# Fitting a minibinder to an antibiotic biosynthesis monooxygenase

How can a binder cover greasy side chains without stranding the charges beside them? That is the problem at this site on an antibiotic biosynthesis monooxygenase from Gammaproteobacteria, where helices and a strand mix hydrophobic, polar and charged residues.

Target sequence: MMISVFAVMIAKAGKKQQVLEIARANLNTVRAEQGCHEYRLVEDASDAGAFQKKLGEESFAFIEQWESMVALEAHLTTPHMQAYAKNTKDLLEDSAIYVMQSAD

Starting 93-residue minibinder: NEDEEVSAEELEEMIRTLEKLLAELKPYEKDPLVRFVMFILEALIKRIERAARAMREAGEPSPAQRAKARRARRVFRSLAAFTRELLRELRNQ

This is the structural model for those sequences.
Amino acid sequence: MMISVFAVMIAKAGKKQQVLEIARANLNTVRAEQGCHEYRLVEDASDAGAFQKKLGEESFAFIEQWESMVALEAHLTTPHMQAYAKNTKDLLEDSAIYVMQSAD
Amino acid sequence: NEDEEVSAEELEEMIRTLEKLLAELKPYEKDPLVRFVMFILEALIKRIERAARAMREAGEPSPAQRAKARRARRVFRSLAAFTRELLRELRNQ
């Protein structure tokens, strides 16, 4: 079953761009993983109007699609994701990870 | 020795170690970072359980199963070290 992930990263004040640089460096490696169907960095759009609920000025998110829960578990346990966690732990204030499946 | 073969028994010992680390993190689970690390540890346990089961069912592990077990050991060593450092930091707060 396809697994969708929306992972919000909340950087410490002034640290968002440092976290993004680390995340950007990882994109091609993650996209090459077995079972990765989508892996993208997103942030608040600049002109979405009053309807927009904001992630926040020090925040960004990952939008991800994985072939299965097994593929997501393999992703989370790769050396490059361990490196990401290690390199960002002192730059992040918080995170919110949503793991979702089809409701169709 | 990273080149040494990994037995199903060694994989099962790694699972027990990861379960112990989860128990040590649990008092800190209100911290969102701790919950994320616990989720990663649970993912690794499931990965290692599948590898150990496959090896025991095969009787004589294939080259692919042996390689998968060695990769799991490398991941285990790295993640366990990271988790122990996190625990040291949490305990010093």
């Amino acid at each position: 079953m396809m697994i969708s992930v929306f992972a919000v990263m909340i950087a410490k004040a002034g640290k968002k761009q440092q976290v993004l640089e680390i995340a950007r460096a990882n994109l091609n490696t993650v996209r090459a993983e077995q079972g990765c169907h989508e892996y993208r960095l997103v942030e608040d759009a600049s002109d979405a109007g009053a309807f927009q609920k904001k992630l926040g000025e020090e925040s960004f998110a990952f939008i991800e699609q994985w072939e299965s829960m097994v593929a997501l578990e393999a992703h989370l346990t790769t050396p490059h994701m361990q490196a990401y966690a290690k390199n960002t732990k002192d730059l992040l204030e918080d995170s919110a990870i949503y793991v979702m499946q089809s409701a169709d | 020795n990273e080149d040494e073969e990994v037995s199903a028994e060694e994989l099962e010992e790694m699972i027990r170690t990861l379960e112990k680390l989860l128990a040590e993190l649990k008092p800190y689970e209100k911290d969102p970072l701790v919950r994320f690390v616990m989720f990663i540890l649970e993912a690794l346990i499931k990965r290692i359980e599948r590898a150990a089961r496959a090896m025991r069912e095969a009787g004589e592990p294939s080259p692919a199963q042996r390689a998968k077990a060695r990769r799991a050991r490398r991941v285990f060593r790295s993640l366990a070290a990271f988790t122990r450092e996190l625990l040291r930091e949490l305990r010093n707060q």

Every structure and outcome here is computed rather than measured. Each step mutates the parent sequence, meaning the best binder so far, and is judged against it. Mutations carry forward only where stated.

## Step 1: P32I

Q: Binder P32, in helix 2, rests against target D94. How would you characterise the impact of P32I on the bound state?

A: The bound state is predicted to be destabilised. No reliable pose emerges. Isoleucine may suit this spot poorly because it adds greasy bulk beside a carboxylate.

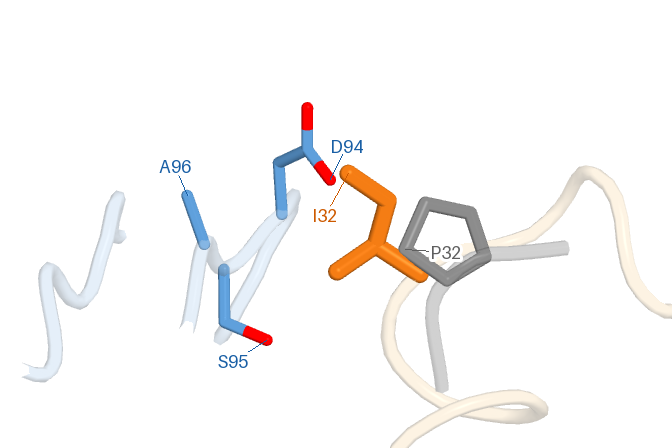
P32I near target D94, S95 and A96, with the old side chain gray, the new one orange and target residues blue. Only one of the repeated predictions is pictured each time, with dashes for its possible hydrogen bonds; the text follows the consensus of the predictions, so the two can differ.

## Step 2: L44I and V75Y

Q: Binder L44 in helix 2 and V75 in helix 3 both touch target T77. Could you tell me whether L44I with V75Y is likely to hurt the interaction?

A: Yes, it is predicted to hurt badly. The binder cannot be placed with confidence. Tyrosine may crowd target T77, though isoleucine's different branching could also be responsible.

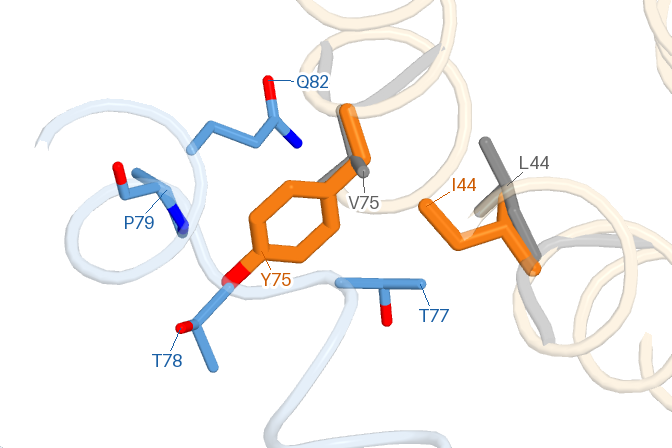
V75Y and L44I laid onto the earlier pose, near target T77, T78, P79 and Q82.

## Step 3: L22K and A43L

Q: Binder L22 in helix 1 has no consistent target contact, while A43 in helix 2 meets target E73. Is the interaction likely to be reinforced by L22K with A43L?

A: No, it is predicted to be severely undermined. The pose is uncertain. Lysine might disturb the binder's fold, or leucine might lack room in this arrangement.

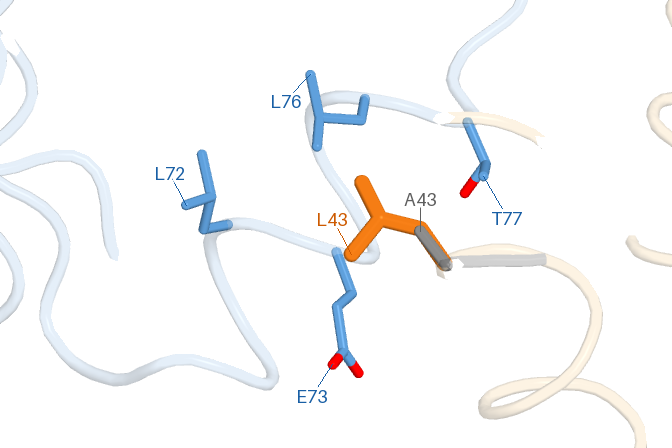
A43L laid onto the earlier pose, near target L72, E73, L76 and T77.

## Step 4: V75T

Q: Binder V75 sits against target T77. Where does the V75T variant land relative to the parent sequence?

A: Far above it in the predictions, and V75T is carried forward. Binder T75 still touches target T77, so the contacts do not explain the gain. Threonine keeps valine's shape while swapping a methyl for a hydroxyl, which may suit polar surroundings.

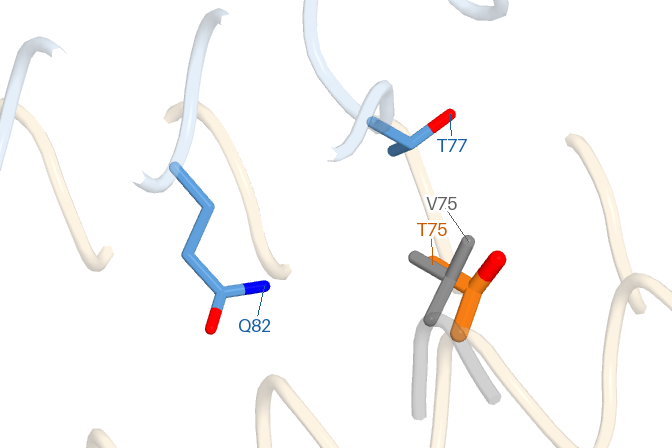
V75T near target T77 and Q82.

## Step 5: P32T and L33E

Q: In helix 2, binder P32 touches target D94, and binder L33 touches target A85 and K89. How do P32T and L33E affect the bound state?

A: The modelled bound state is greatly destabilised. Without a dependable pose, the cause is unclear. Losing either proline's rigidity or leucine's packing could matter.

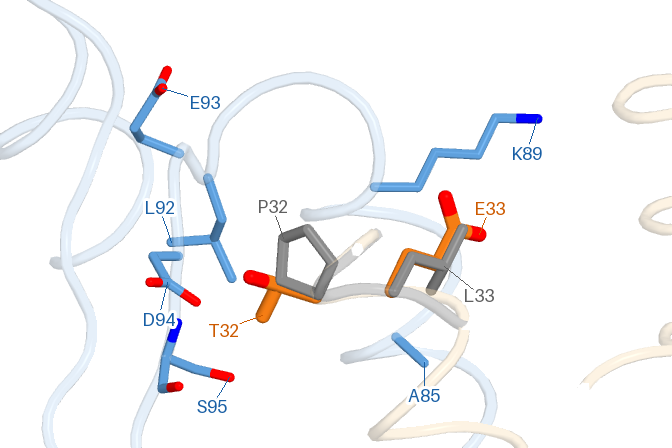
P32T and L33E laid onto the earlier pose, near target A85, K89, L92, E93, D94 and S95.

## Step 6: F36I and S78Y

Q: Binder F36 in helix 2 lies against target A85 and I97, and binder S78 in helix 3 hydrogen-bonds to target Q82. Are F36I and S78Y likely to hurt the interaction?

A: Yes, the expected harm is large. No convincing complex forms. Isoleucine may fail to span the ring's hydrophobic patch, and tyrosine may be too long to reproduce serine's bond.

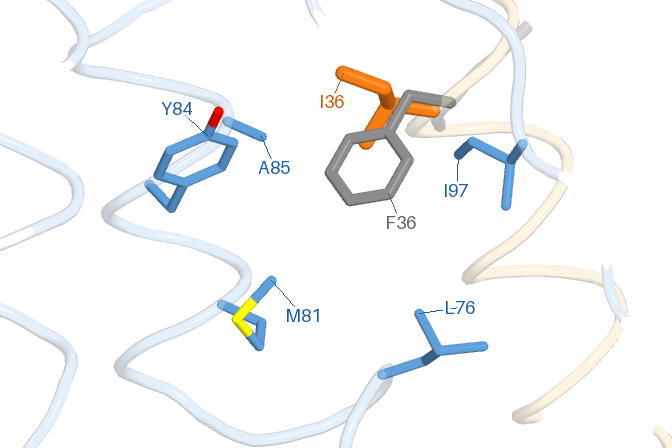
F36I laid onto the earlier pose, near target L76, M81, Y84, A85 and I97.

## Step 7: A43L

Q: Binder A43 now nestles against target E73 and L76. Is the interaction likely to be reinforced by A43L alone?

A: No, it is predicted to be greatly undermined. The binder's placement is unresolved. Leucine alone does the damage in this parent sequence, perhaps because the present arrangement leaves room for little beyond a methyl group.

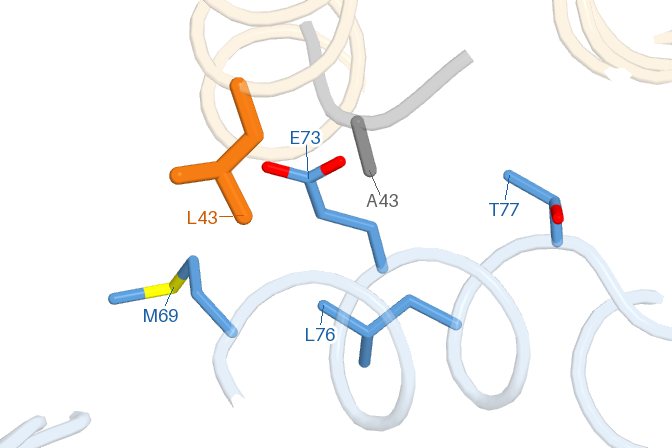
A43L near target M69, E73, L76 and T77.

## Step 8: I40N and F76Y

Q: Binder I40 in helix 2 grazes target L76 and T77, while binder F76 in helix 3 has no lasting target contact. Where does the I40N and F76Y variant land?

A: Far below the parent sequence, by prediction. There is no trustworthy pose. Both mutations add polarity where target contact is minimal, so they may disrupt the binder's own packing.

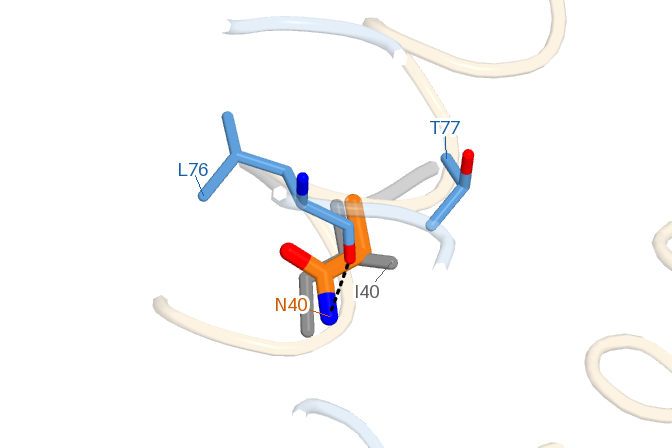
I40N near target L76 and T77.

## Step 9: R71A and F82W

Q: In helix 3, binder R71 makes no regular target contact, and binder F82 leans on target K86. How would you characterise the impact of R71A with F82W?

A: The bound state is predicted to be stabilised, and both mutations are kept. Binder A71 remains uninvolved, while W82 covers target Q82, A85 and K86. The broader ring plausibly supplies the gain, although neither mutation is tested alone.

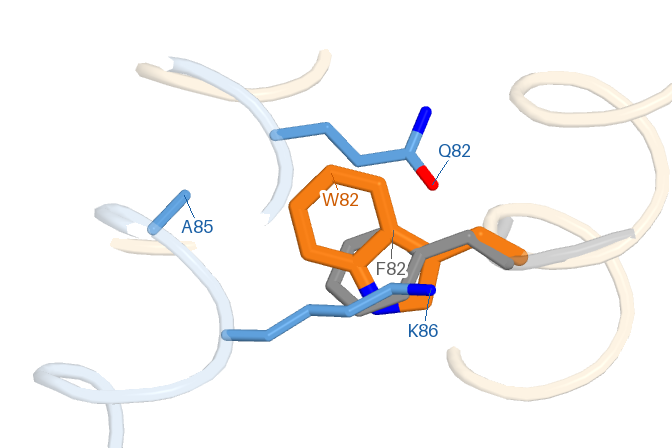
F82W near target Q82, A85 and K86.

## Step 10: P32Q and K46N

Q: In helix 2, binder P32 contacts target D94, and binder K46 contacts target E73. Could you say whether P32Q with K46N is likely to hurt?

A: No, the pair is predicted to help, and joins the parent sequence. Binder Q32 touches target L92 and D94 and hydrogen-bonds to S95. Binder N46 touches and hydrogen-bonds to target E73. Binder R35 also gains a bond to target S95's backbone, and binder F39 reaches target V99. The two amides may suit these polar patches, but their contributions cannot be separated.

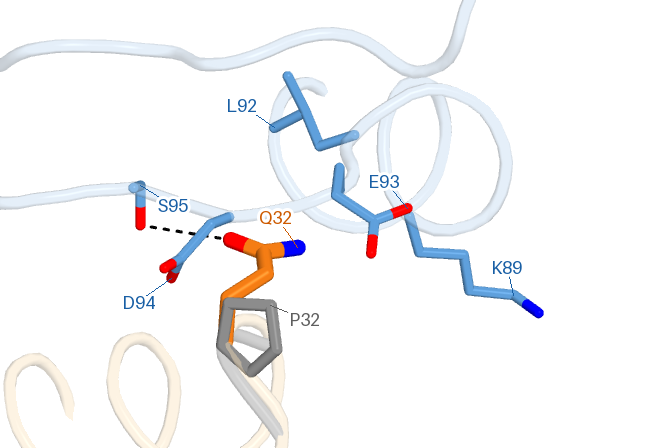
P32Q near target K89, L92, E93, D94 and S95.

## Step 11: R47S

Q: Binder R47 in helix 2 hydrogen-bonds to target T77. Is the interaction likely to be reinforced by R47S?

A: No, it is expected to be undermined. Serine makes no persistent contact, and binder T75 also loses touch with target T77. Arginine's reach probably helps hold this region together.

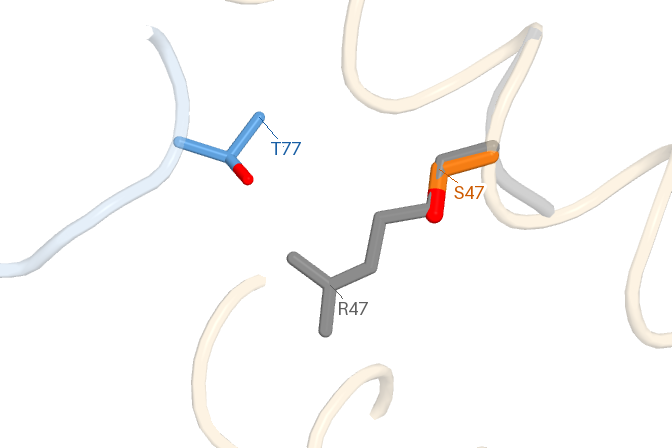
R47S near target T77.

## Step 12: R50I and S78Q

Q: Binder R50 in helix 2 touches target V70 and forms a salt bridge with E73, while binder S78 hydrogen-bonds to target Q82. Where does the R50I and S78Q variant land?

A: Far below the parent sequence in the predictions. Binder I50 disengages, and Q78 only brushes target Q82. Binder I40 and L79 gain packing, but A43 and L44 each lose some, and R35 loses its bond to the target backbone. Removing the polar anchors may let the helices shift.

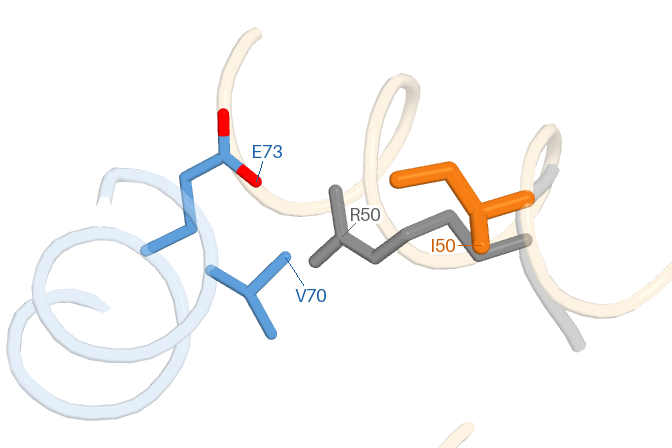
R50I near target V70 and E73.

## Step 13: F39V and I40A

Q: Binder F39 in helix 2 spans target L76, I97 and V99, while binder I40 skims target L76 and T77. What do F39V and I40A do to the bound state?

A: It is predicted to be strongly destabilised. Binder V39 reaches only target L76, and binder A40 remains marginal. Binder F36 trades target I97 for M81 and Q82, while binder L44 and S78 lose their contacts. Valine seems too short to reach the strand, though alanine may also loosen the binder's core.

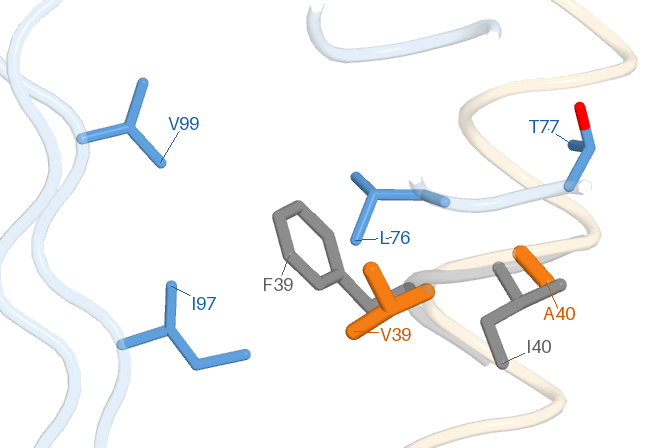
F39V and I40A near target L76, T77, I97 and V99.

## Step 14: R35K and A43L

Q: Binder R35 in helix 2 pairs with target D94's charge and bonds to S95's backbone, while binder A43 touches target E73 and L76. Is R35K with A43L likely to hurt?

A: No, the predicted interaction stays about the same, and neither is kept. Binder K35 retains only the salt bridge, and L43 meets target M69 and E73. Binder D31 gains a salt bridge to target K89, while binder F39 leaves target L76. Leucine's cost thus appears to depend on context: R35K or the mutations kept since step 7 may allow an adjustment.

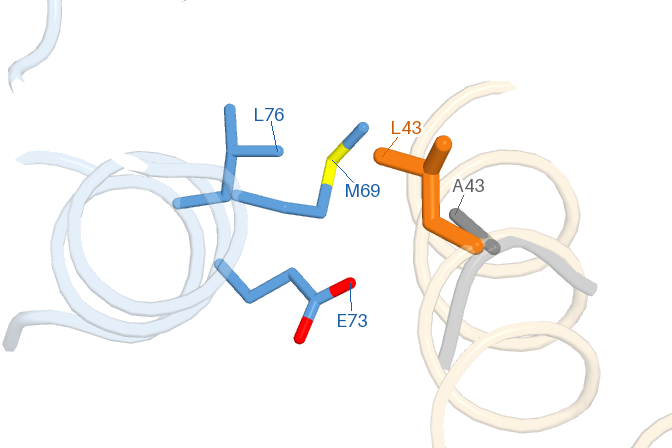
A43L near target M69, E73 and L76, with the old binder laid onto the new pose.

## Step 15: L33E and K68E

Q: Binder L33 rests on target K89, while binder K68 in helix 3 has no stable target contact. Are L33E and K68E likely to reinforce the interaction?

A: No, the modelled interaction is left much as it is, and the parent sequence stands. Binder E33 touches target A85, K86 and K89, forming a salt bridge with K86, while binder E68 stays uninvolved. Binder D31 pairs with target K89, and binder Q32 bonds to target E93's backbone. However, binder Q32 and R35 lose their bonds to target S95, so gains and losses may cancel.

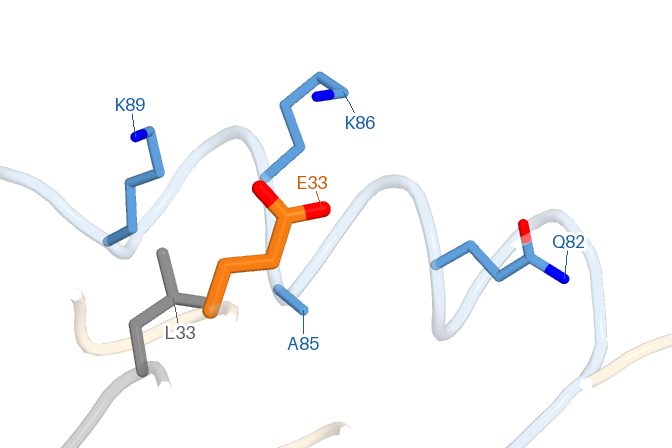
L33E near target Q82, A85, K86 and K89.

## Step 16: F39M

Q: Binder F39 covers target L76, I97 and V99. Where does the F39M variant land relative to the parent sequence?

A: On par, by prediction, so phenylalanine stays. Methionine loses target V99 but retains L76 and I97, suggesting that hydrophobic reach matters more here than aromaticity.

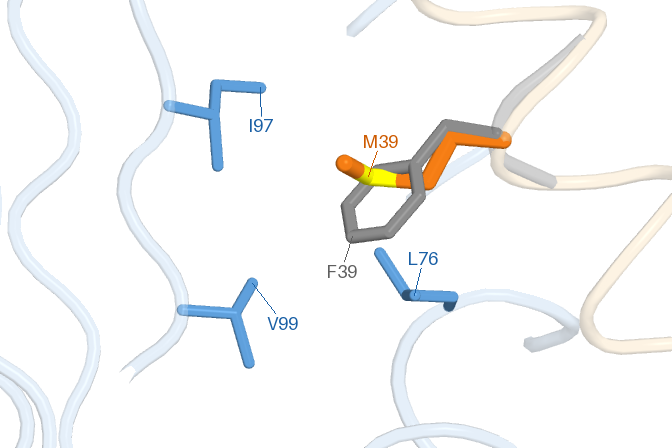
F39M near target L76, I97 and V99.

## The resulting design

The best design comes from step 10 and carries P32Q, K46N, R71A, V75T and F82W. It is predicted to be far better than the start, with a confidently modelled interface.

Final sequence: NEDEEVSAEELEEMIRTLEKLLAELKPYEKDQLVRFVMFILEALINRIERAARAMREAGEPSPAQRAKARAARRTFRSLAAWTRELLRELRNQ

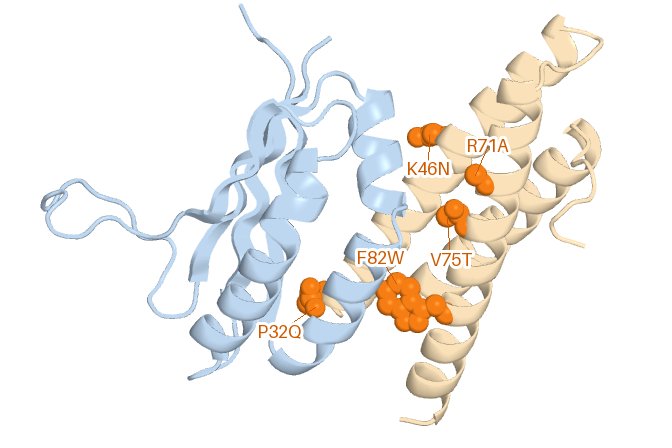
The whole final complex, with the target pale blue, the binder pale orange and side chains that differ from the start as orange spheres.

## What this target wants

The predictions favor a hydrophobic centre with polar anchors around it. Binder F36 and F39 together cover target L76, A85, I97 and V99, with methionine an acceptable substitute at 39. Binder W82, introduced alongside A71, lays a broad ring over target Q82, A85 and K86.

Near target T77, the predictions prefer threonine to valine at binder position 75, and arginine to serine at 47. Evidence from paired mutations supports binder Q32 by the strand, binder N46 and R50 at target E73, and the small binder S78 at target Q82. A positive charge at binder position 35 complements target D94.

The predictions argue against isoleucine at binder position 32 and against combinations that shrink 36 or 39, enlarge 75 or 78, or make 40 polar. Alanine is the safer choice at 43, where leucine is tolerated in only one setting. Extra salt bridges bring no predicted benefit here when existing hydrogen bonds are lost in exchange.